# Side-chain substitutions in a minibinder against an autolysin

Our target was an autolysin from Actinomycetota, possibly a single domain of it: MATGWEKASDGKWYYFEGSGAMQSSRWLKQGTAWYYLSGSGAMQTGWLLTGGAWYWMDPESGMMATGWLENGGSWYYLDPSSGAMATGTAVIDGTRYIFDDSGACADFVDE

We began with this 69-residue minibinder: QYITLAEVKRILVEAMPGPPAKLRAFKRANPGASKAELRAFKQQLFAELAALYRRLYGRYYREQRELQQ

The predicted pose of the binder on its target:
């Protein structure tokens, strides 16, 4: 009976609780890291839309990213506590940054 | 010897104050700068920071693969 993380023959990671039950459609916390298991049970990587917010799940490890992210030629900010992608105006370390509706940051105000 | 994710994040956090500070210096030196000139300067600052980001994460990912060997 598999428990914990298993890499399946499809090359994707799945998580099984002690009962052997595959986890799906949920967040999983391990240590300080967060992971998301899709509806199929596969560990999510890349952009994830859930709960009304966007998240970036690290393509190599599957961990929820926080802080500044550079991807596809654009900058994003993922909330340090929730991981949710910023949109609109956010003050980060005393600087006001401006993010469009897709979360891309192309501007800041130095006041 | 191998860079950790925490170290990558720490280096990036320490670098993020640079672009706002450089913009403030640019504005002081160029009080008549147009909106287009300011936008171009901000874009250059973001591009420089992106190069650092990609170098740090590129190193991190390469070293993680080496640890798996």
């Amino acid at each position: 009976m598999a428990t914990g993380w298993e890499k399946a023959s499809d090359g994707k990671w799945y998580y099984f609780e002690g009962s052997g039950a595959m986890q799906s459609s949920r967040w999983l916390k391990q240590g300080t890291a967060w992971y998301y298991l899709s509806g199929s049970g596969a560990m999510q990587t890349g952009w994830l839309l859930t709960g009304g917010a966007w998240y970036w799940m690290d393509p190599e490890s599957g961990m929820m990213a926080t802080g500044w992210l550079e991807n596809g030629g654009s900058w994003y900010y993922l909330d340090p506590s929730s991981g949710a992608m910023a949109t609109g105006t956010a003050v980060i370390d005393g600087t006001r940054y401006i993010f469009d509706d897709s979360g891309a940051c192309a501007d800041f105000v130095d006041e | 010897q191998y860079i950790t994710l925490a170290e990558v994040k720490r280096i990036l956090v320490e670098a993020m104050p640079g672009p706002p500070a450089k913009l403030r210096a640019f504005k002081r030196a160029n009080p008549g700068a147009s909106k287009a000139e300011l936008r171009a300067f901000k874009q250059q600052l973001f591009a420089e920071l992106a190069a650092l980001y990609r170098r740090l994460y590129g190193r991190y990912y390469r070293e993680q693969r080496e640890l798996q060997q």

Let's start with the site. Two binder helices lay against target strands bearing the aromatic residues Trp68, Trp75 and Phe108. Binder Met16 met the first, Phe46, Leu49 and Tyr53 gathered around the second, and Pro19 and Leu23 rested on the third. The target also offered acidic side chains, including Glu70, Asp107 and Asp110, which paired with binder Arg54, Lys42 and Lys27, respectively.

All structures and binding changes here came from computational predictions of the interface, and none was measured. Each candidate was compared with the parent sequence, meaning the best design up to that point, and every substitution was in the binder.

## 1. Lys42Val

Lys42Val, in helix 2, gave a predicted loss of affinity. The lysine had formed a salt bridge with target Asp107 and a hydrogen bond to the backbone of target Phe108, while packing against both residues. Short, uncharged valine can make neither polar interaction, a likely reason for the loss, although the candidate could not be placed reliably on the target.

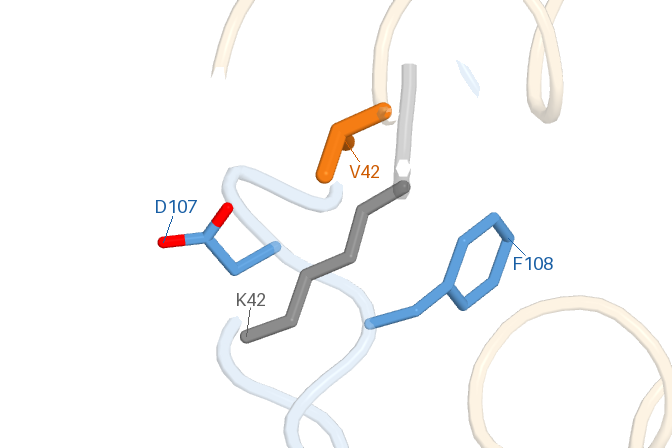
Lys42Val beside target Asp107 and Phe108, with the old side chain gray, the new one orange and target residues blue. In every panel, a dashed line is a polar contact in that particular model; the description keeps to bonds found in a majority of the models.

## 2. Leu49Phe

Leu49Phe left predicted affinity about the same, so the parent sequence stayed. The leucine, in helix 2, had rested against target Trp75. An aromatic ring might seem a natural partner for tryptophan, but it brought no evident advantage, and its placement was uncertain.

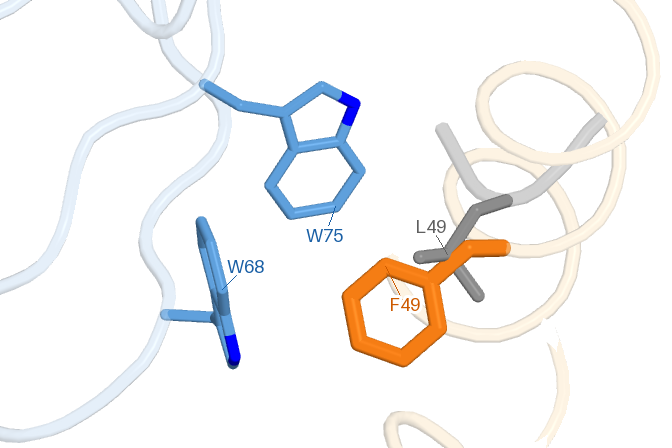
Leu49Phe with target Trp68 and Trp75.

## 3. Pro19Tyr/Pro20Met/Lys42Asn

For Pro19Tyr/Pro20Met/Lys42Asn, the predicted effect was negative. In helix 1, Pro19 had touched target Phe108, and Pro20 target Thr95. Larger side chains may have crowded that patch, or losing the lysine's charge and reach may have been enough. With three substitutions and no dependable structure, we could not separate these possibilities.

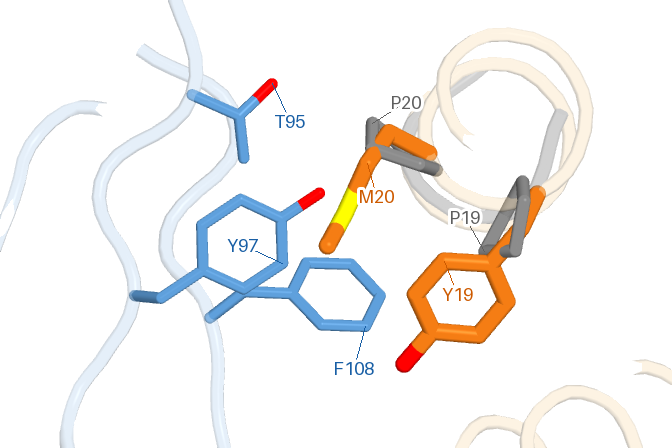
Pro19Tyr and Pro20Met, laid onto the parent's pose, near target Thr95, Tyr97 and Phe108.

## 4. Gln43Arg

Gln43Arg was predicted to be roughly neutral and was not kept. Although it sat next to binder Lys42, neither glutamine nor arginine engaged the target consistently. The added positive charge apparently found no acidic partner.

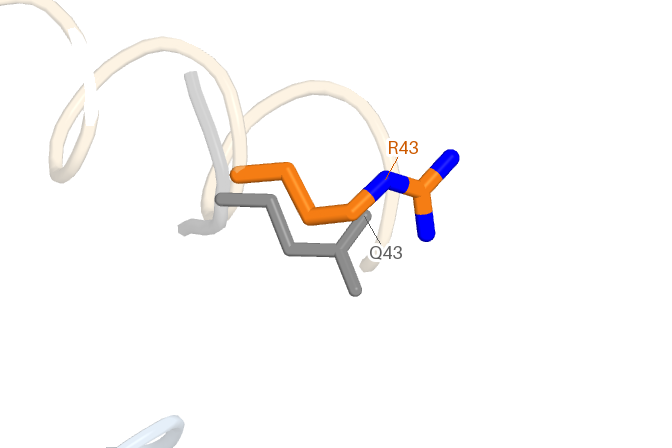
Gln43Arg, with no target residue near enough to be drawn.

## 5. Leu23Glu/Phe46Ile

The Leu23Glu/Phe46Ile candidate was expected to be a weaker binder. Leu23 had lain against target Phe108 and Asp110, while Phe46 spanned target Trp75, Cys105 and Phe108. Glutamate could repel the aspartate, and isoleucine would cover less surface than a phenyl ring. Either might have mattered, but the new arrangement was unresolved.

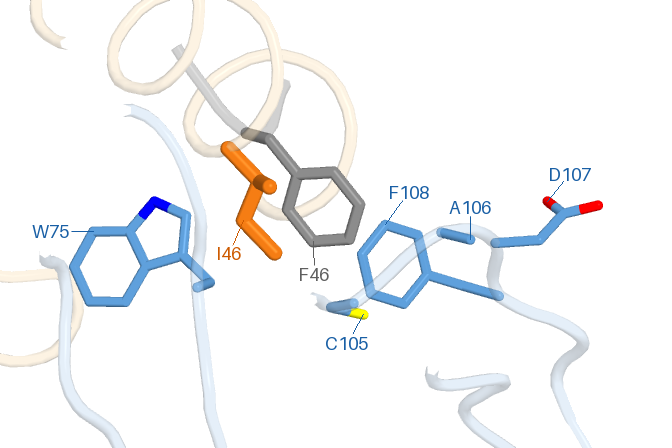
Phe46Ile among target Trp75, Cys105, Asp107 and Phe108.

## 6. Leu49Asn

With Leu49Asn, predicted binding hardly moved, and the parent sequence stood. A small polar amide replaced the leucine that had met target Trp75, though no trustworthy structure emerged. Since phenylalanine had also made little difference, this position seemed undemanding despite lying at the interface.

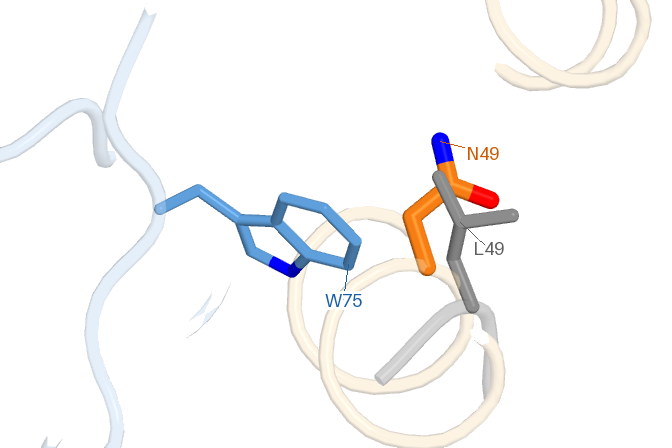
Leu49Asn, laid onto the parent's pose, beside target Trp75.

## 7. Lys42Ile

Lys42Ile was expected to reduce affinity. Its contacts could not be assigned, but isoleucine offers more hydrocarbon than valine and still lacks an amino group for target Asp107 and the Phe108 backbone. Hydrophobic bulk appeared a poor exchange for those polar bonds.

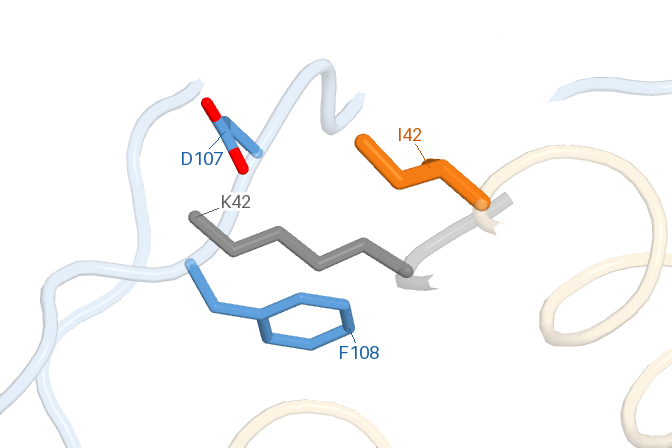
Lys42Ile next to target Asp107 and Phe108.

## 8. Tyr53Arg

Tyr53Arg produced a predicted gain and entered the parent sequence. The tyrosine, in helix 2, had leaned on target Leu69, Glu70 and Trp75. Arginine instead lay against target Glu70 and Gly73 and formed a salt bridge with the glutamate, plausibly a better match for this acidic spot.

The binder also shifted. Its Lys9 left target Thr66 to bond with both the side chain and backbone of target Glu70, which binder Leu12 now touched too. Meanwhile, binder Lys42 lost its packing against target Asp107, and binder Phe46 its backbone hydrogen bond to target Trp75. The gain may have reflected this whole rearrangement.

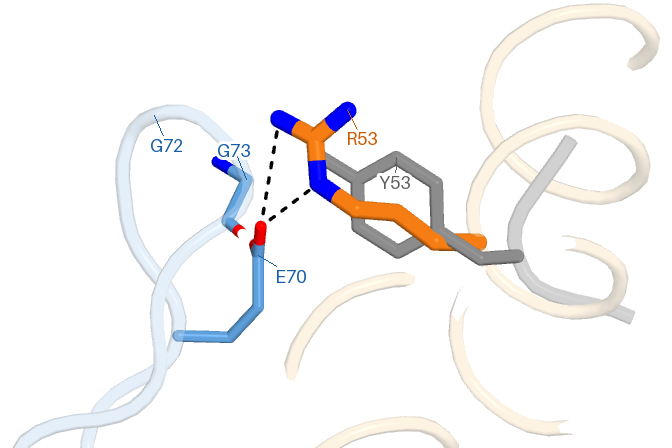
Tyr53Arg near target Glu70, Gly72 and Gly73, with the old binder laid onto the new pose.

## 9. Lys42Phe

A large predicted loss followed Lys42Phe. Even after the shift, the lysine had held its salt bridge to target Asp107 and its hydrogen bond to the target's Phe108 backbone. Phenylalanine can supply neither, and its rigid ring may have been hard to accommodate. No convincing binding mode was found.

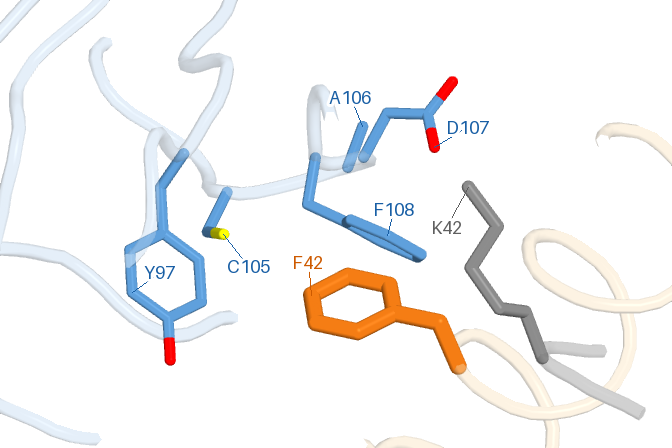
Lys42Phe with target Tyr97, Cys105, Asp107 and Phe108.

## 10. Arg39Gln

The predicted effect of Arg39Gln was positive, and it was carried forward. Neither side chain at this helix 2 position made a lasting target contact, and elsewhere binder Phe46 lost a contact with target Asp107. The contacts did not explain this gain.

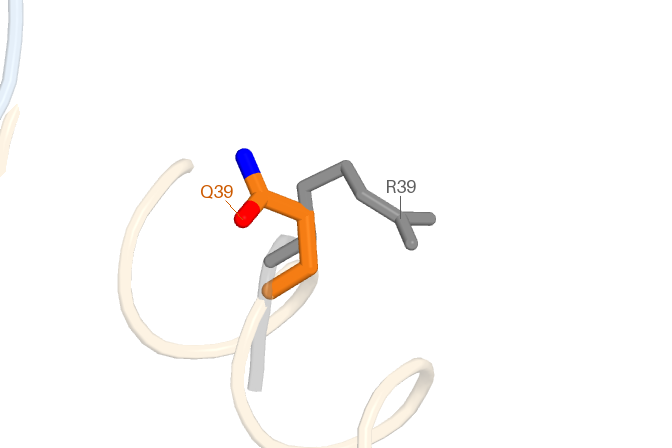
Arg39Gln, with no target residue close enough to show.

## 11. Leu23Phe/Arg53Met

Leu23Phe/Arg53Met was expected to enhance affinity and became the parent sequence. Leu23 had by now been touching only target Phe108, whereas the broader phenylalanine reached target Asp110 as well. Met53 gave up the salt bridge to target Glu70, kept target Gly73 and added target Trp75. Binder Pro19 drew back from target Phe108. Better packing was a plausible explanation, but this comparison alone could not apportion the credit.

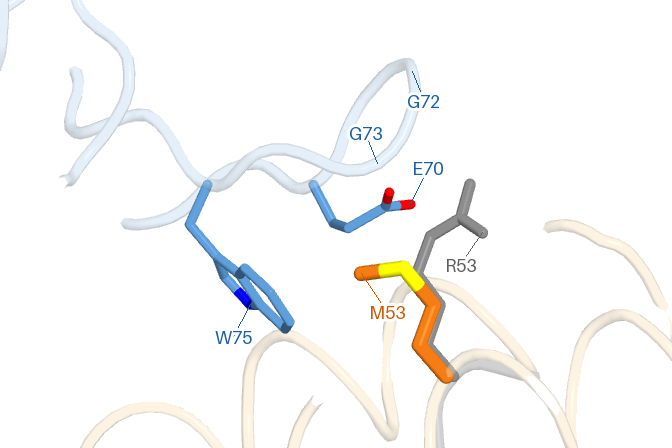
Arg53Met beside target Glu70, Gly72, Gly73 and Trp75.

## 12. Lys27Asn/Met53Arg

Lys27Asn/Met53Arg brought a predicted loss. Lys27, in helix 1, had formed a salt bridge with target Asp110, which the shorter, neutral asparagine only grazed. Arg53 recovered its bridge to target Glu70 but lost methionine's contact with target Trp75. One ion pair, it seemed, did not simply replace another.

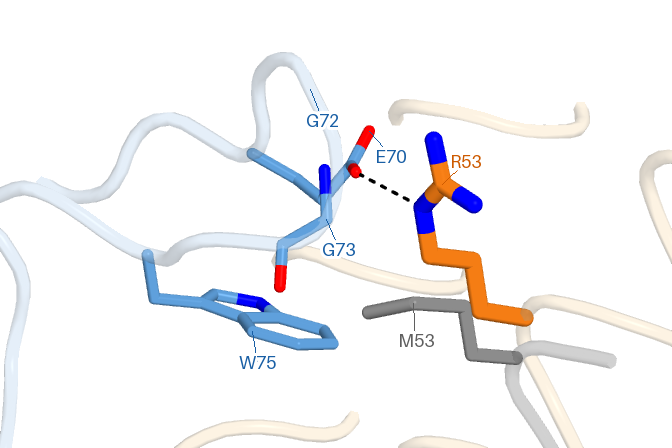
Met53Arg with target Glu70, Gly72, Gly73 and Trp75.

## 13. Met53Arg

Met53Arg alone made no appreciable difference to predicted affinity, so methionine stayed. This time arginine lay against target Gly73 and Trp75, as methionine had, without a salt bridge. Notice what that told us: if the two were nearly interchangeable, Lys27Asn probably caused the loss in candidate 12, and Leu23Phe probably supplied the gain in candidate 11.

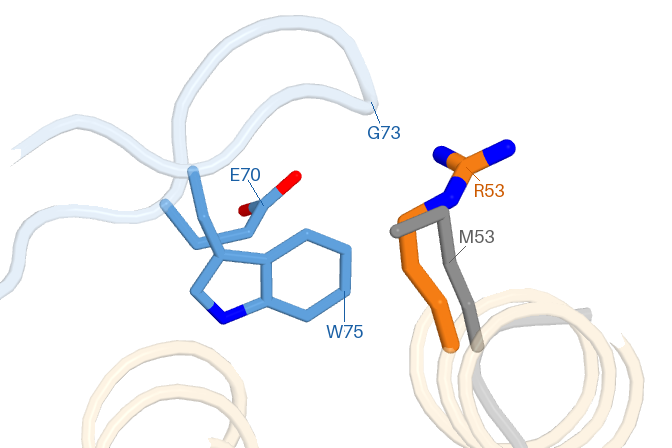
Met53Arg near target Glu70, Gly73 and Trp75.

## 14. Pro19Leu

Pro19Leu was expected to make a stronger binder and joined the parent sequence. Where proline had scarcely reached target Phe108, leucine settled against the ring, suggesting that a longer hydrophobic side chain filled the space better. Along helix 1, binder Pro17 picked up target Trp68, while binder Met16 lost target Tyr97.

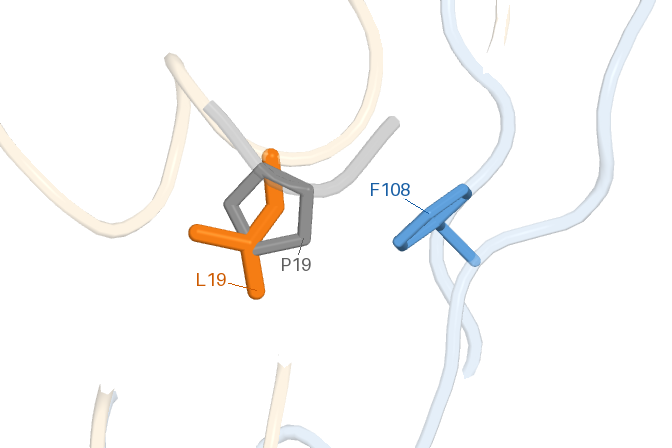
Pro19Leu beside target Phe108.

## 15. Phe23Val/Phe46Ala/Tyr57Phe

The predicted effect of Phe23Val/Phe46Ala/Tyr57Phe was strongly negative. Both original phenylalanines had pressed against target Phe108, and Tyr57 had hydrogen-bonded to target Glu70. The substitutions removed two rings and a hydroxyl group, probably weakening both patches at once. The resulting complex was too uncertain to interpret, and no single change could be blamed.

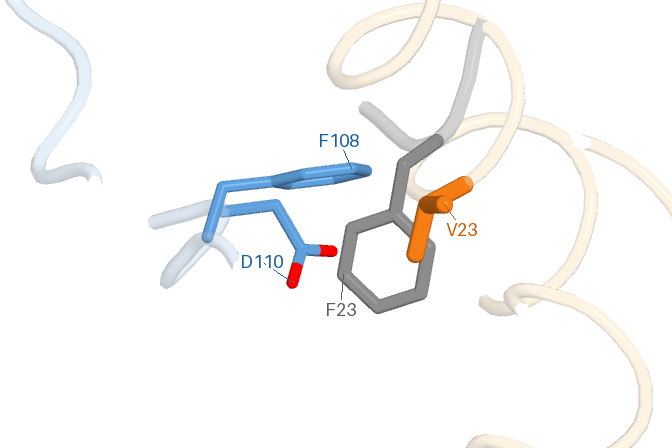
Phe23Val with target Phe108 and Asp110.

## 16. Lys9His/Met16Tyr/Leu49Tyr

Lys9His/Met16Tyr/Leu49Tyr was expected to reduce affinity sharply. Lys9 had bonded to target Glu70, Met16 had touched target Trp68 and Trp75, and Leu49 had met the latter. Histidine, shorter and mostly neutral, would struggle to keep the salt bridge, and two tyrosines might crowd the tryptophans. Without a reliable structure, both ideas remained conjecture.

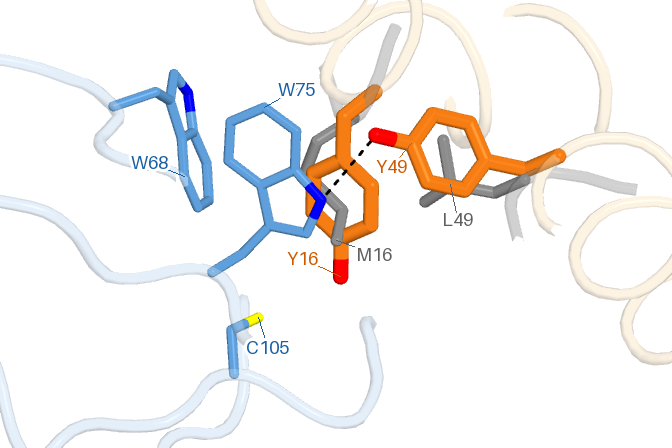
Met16Tyr and Leu49Tyr near target Trp68, Trp75 and Cys105.

## 17. Val13Met/Arg24His

Val13Met/Arg24His, both in helix 1, gave a large predicted loss. Valine had contacted target Trp68, Leu69 and Glu70, and methionine kept the tryptophan and leucine but lost the glutamate. Arginine had hydrogen-bonded to target Thr95, whereas histidine merely brushed target Asp110. Either lost interaction could have contributed, and neither substitution was tested alone.

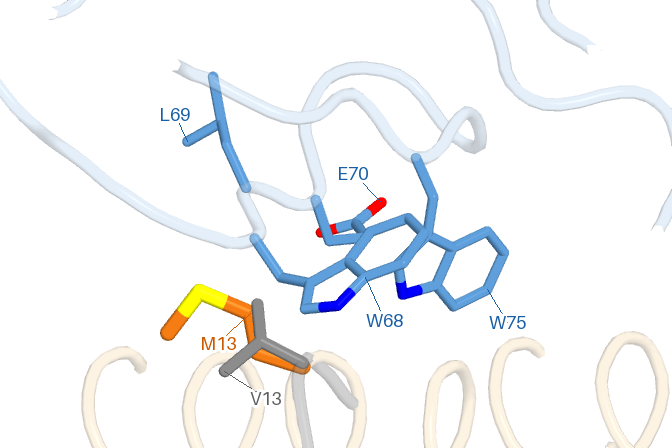
Val13Met among target Trp68, Leu69, Glu70 and Trp75.

## 18. Pro17Glu/Met53Arg/Arg54Glu

Pro17Glu/Met53Arg/Arg54Glu yielded a predicted gain, and all three substitutions were kept. Glu17 touched target Trp68 as proline had. Arg53 exchanged target Trp75 for packing and a salt bridge with target Glu70, while position 54 had no persistent contact before or after. Binder Lys9 and Leu12 let go of target Glu70, and binder Val13 gained target Trp75. Removing a proline may have eased helix 1, and Glu54 may have helped orient the neighboring arginine, but the gain belonged to the combination.

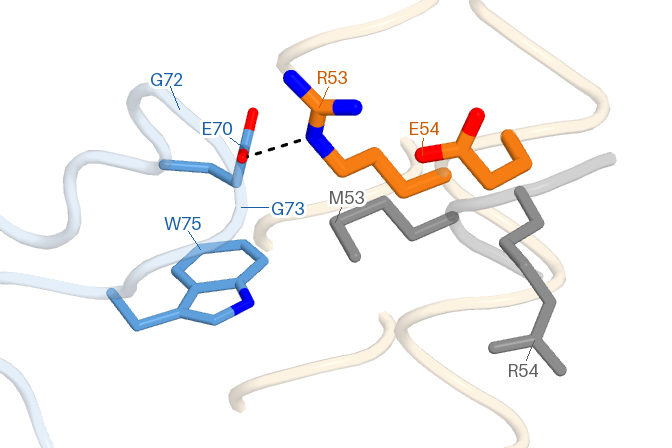
Met53Arg and Arg54Glu with target Glu70, Gly72, Gly73 and Trp75.

## What this target wants from a binder

The best design overall was candidate 18: QYITLAEVKRILVEAMEGLPAKFRAFKRANPGASKAELQAFKQQLFAELAALRERLYGRYYREQRELQQ

It carried Pro17Glu/Pro19Leu/Leu23Phe/Arg39Gln/Tyr53Arg/Arg54Glu. Its interface was predicted with confidence, and it was expected to be a far stronger binder than the starting design.

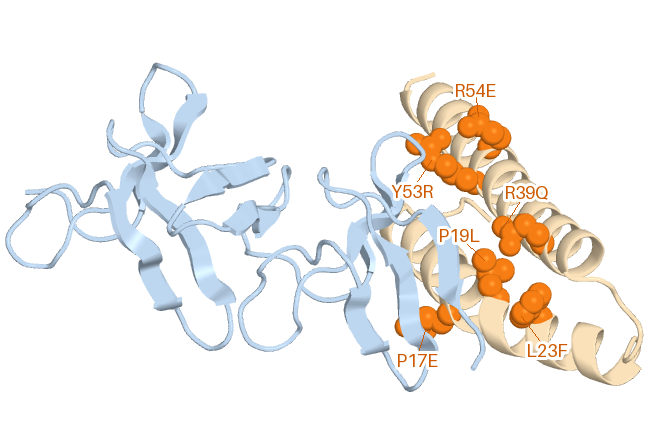
The whole final complex, with the target pale blue, the binder pale orange and side chains that differ from the start as orange spheres.

So what should we take away? First, the predictions favored hydrophobic cover for the target's aromatic residues. Binder Leu19, Pro20, Phe23 and Phe46 surrounded target Phe108, with the clearest support for leucine at 19 and phenylalanine at 23. Binder Val13 and Met16 covered target Trp68 and Trp75, joined at the latter by binder Leu12 and the more tolerant Leu49.

Second, they favored long, positive side chains placed at the target's acids: binder Lys42 at target Asp107, and binder Arg24 and Lys27 at target Asp110. Near target Glu70, binder position 53 did better with arginine than with tyrosine, although methionine served about as well as arginine in a direct comparison. Positive charge without a partner showed no benefit at binder positions 39 and 43.

Finally, the predictions argued against replacing binder Lys42, since every candidate that did so fared worse. With less certainty, because the substitutions came in groups, they also disfavored shrinking the binder's rings at 23 and 46, putting an acid at 23, adding bulk at 13 and 16, and shortening the basic side chains at 24 and 27.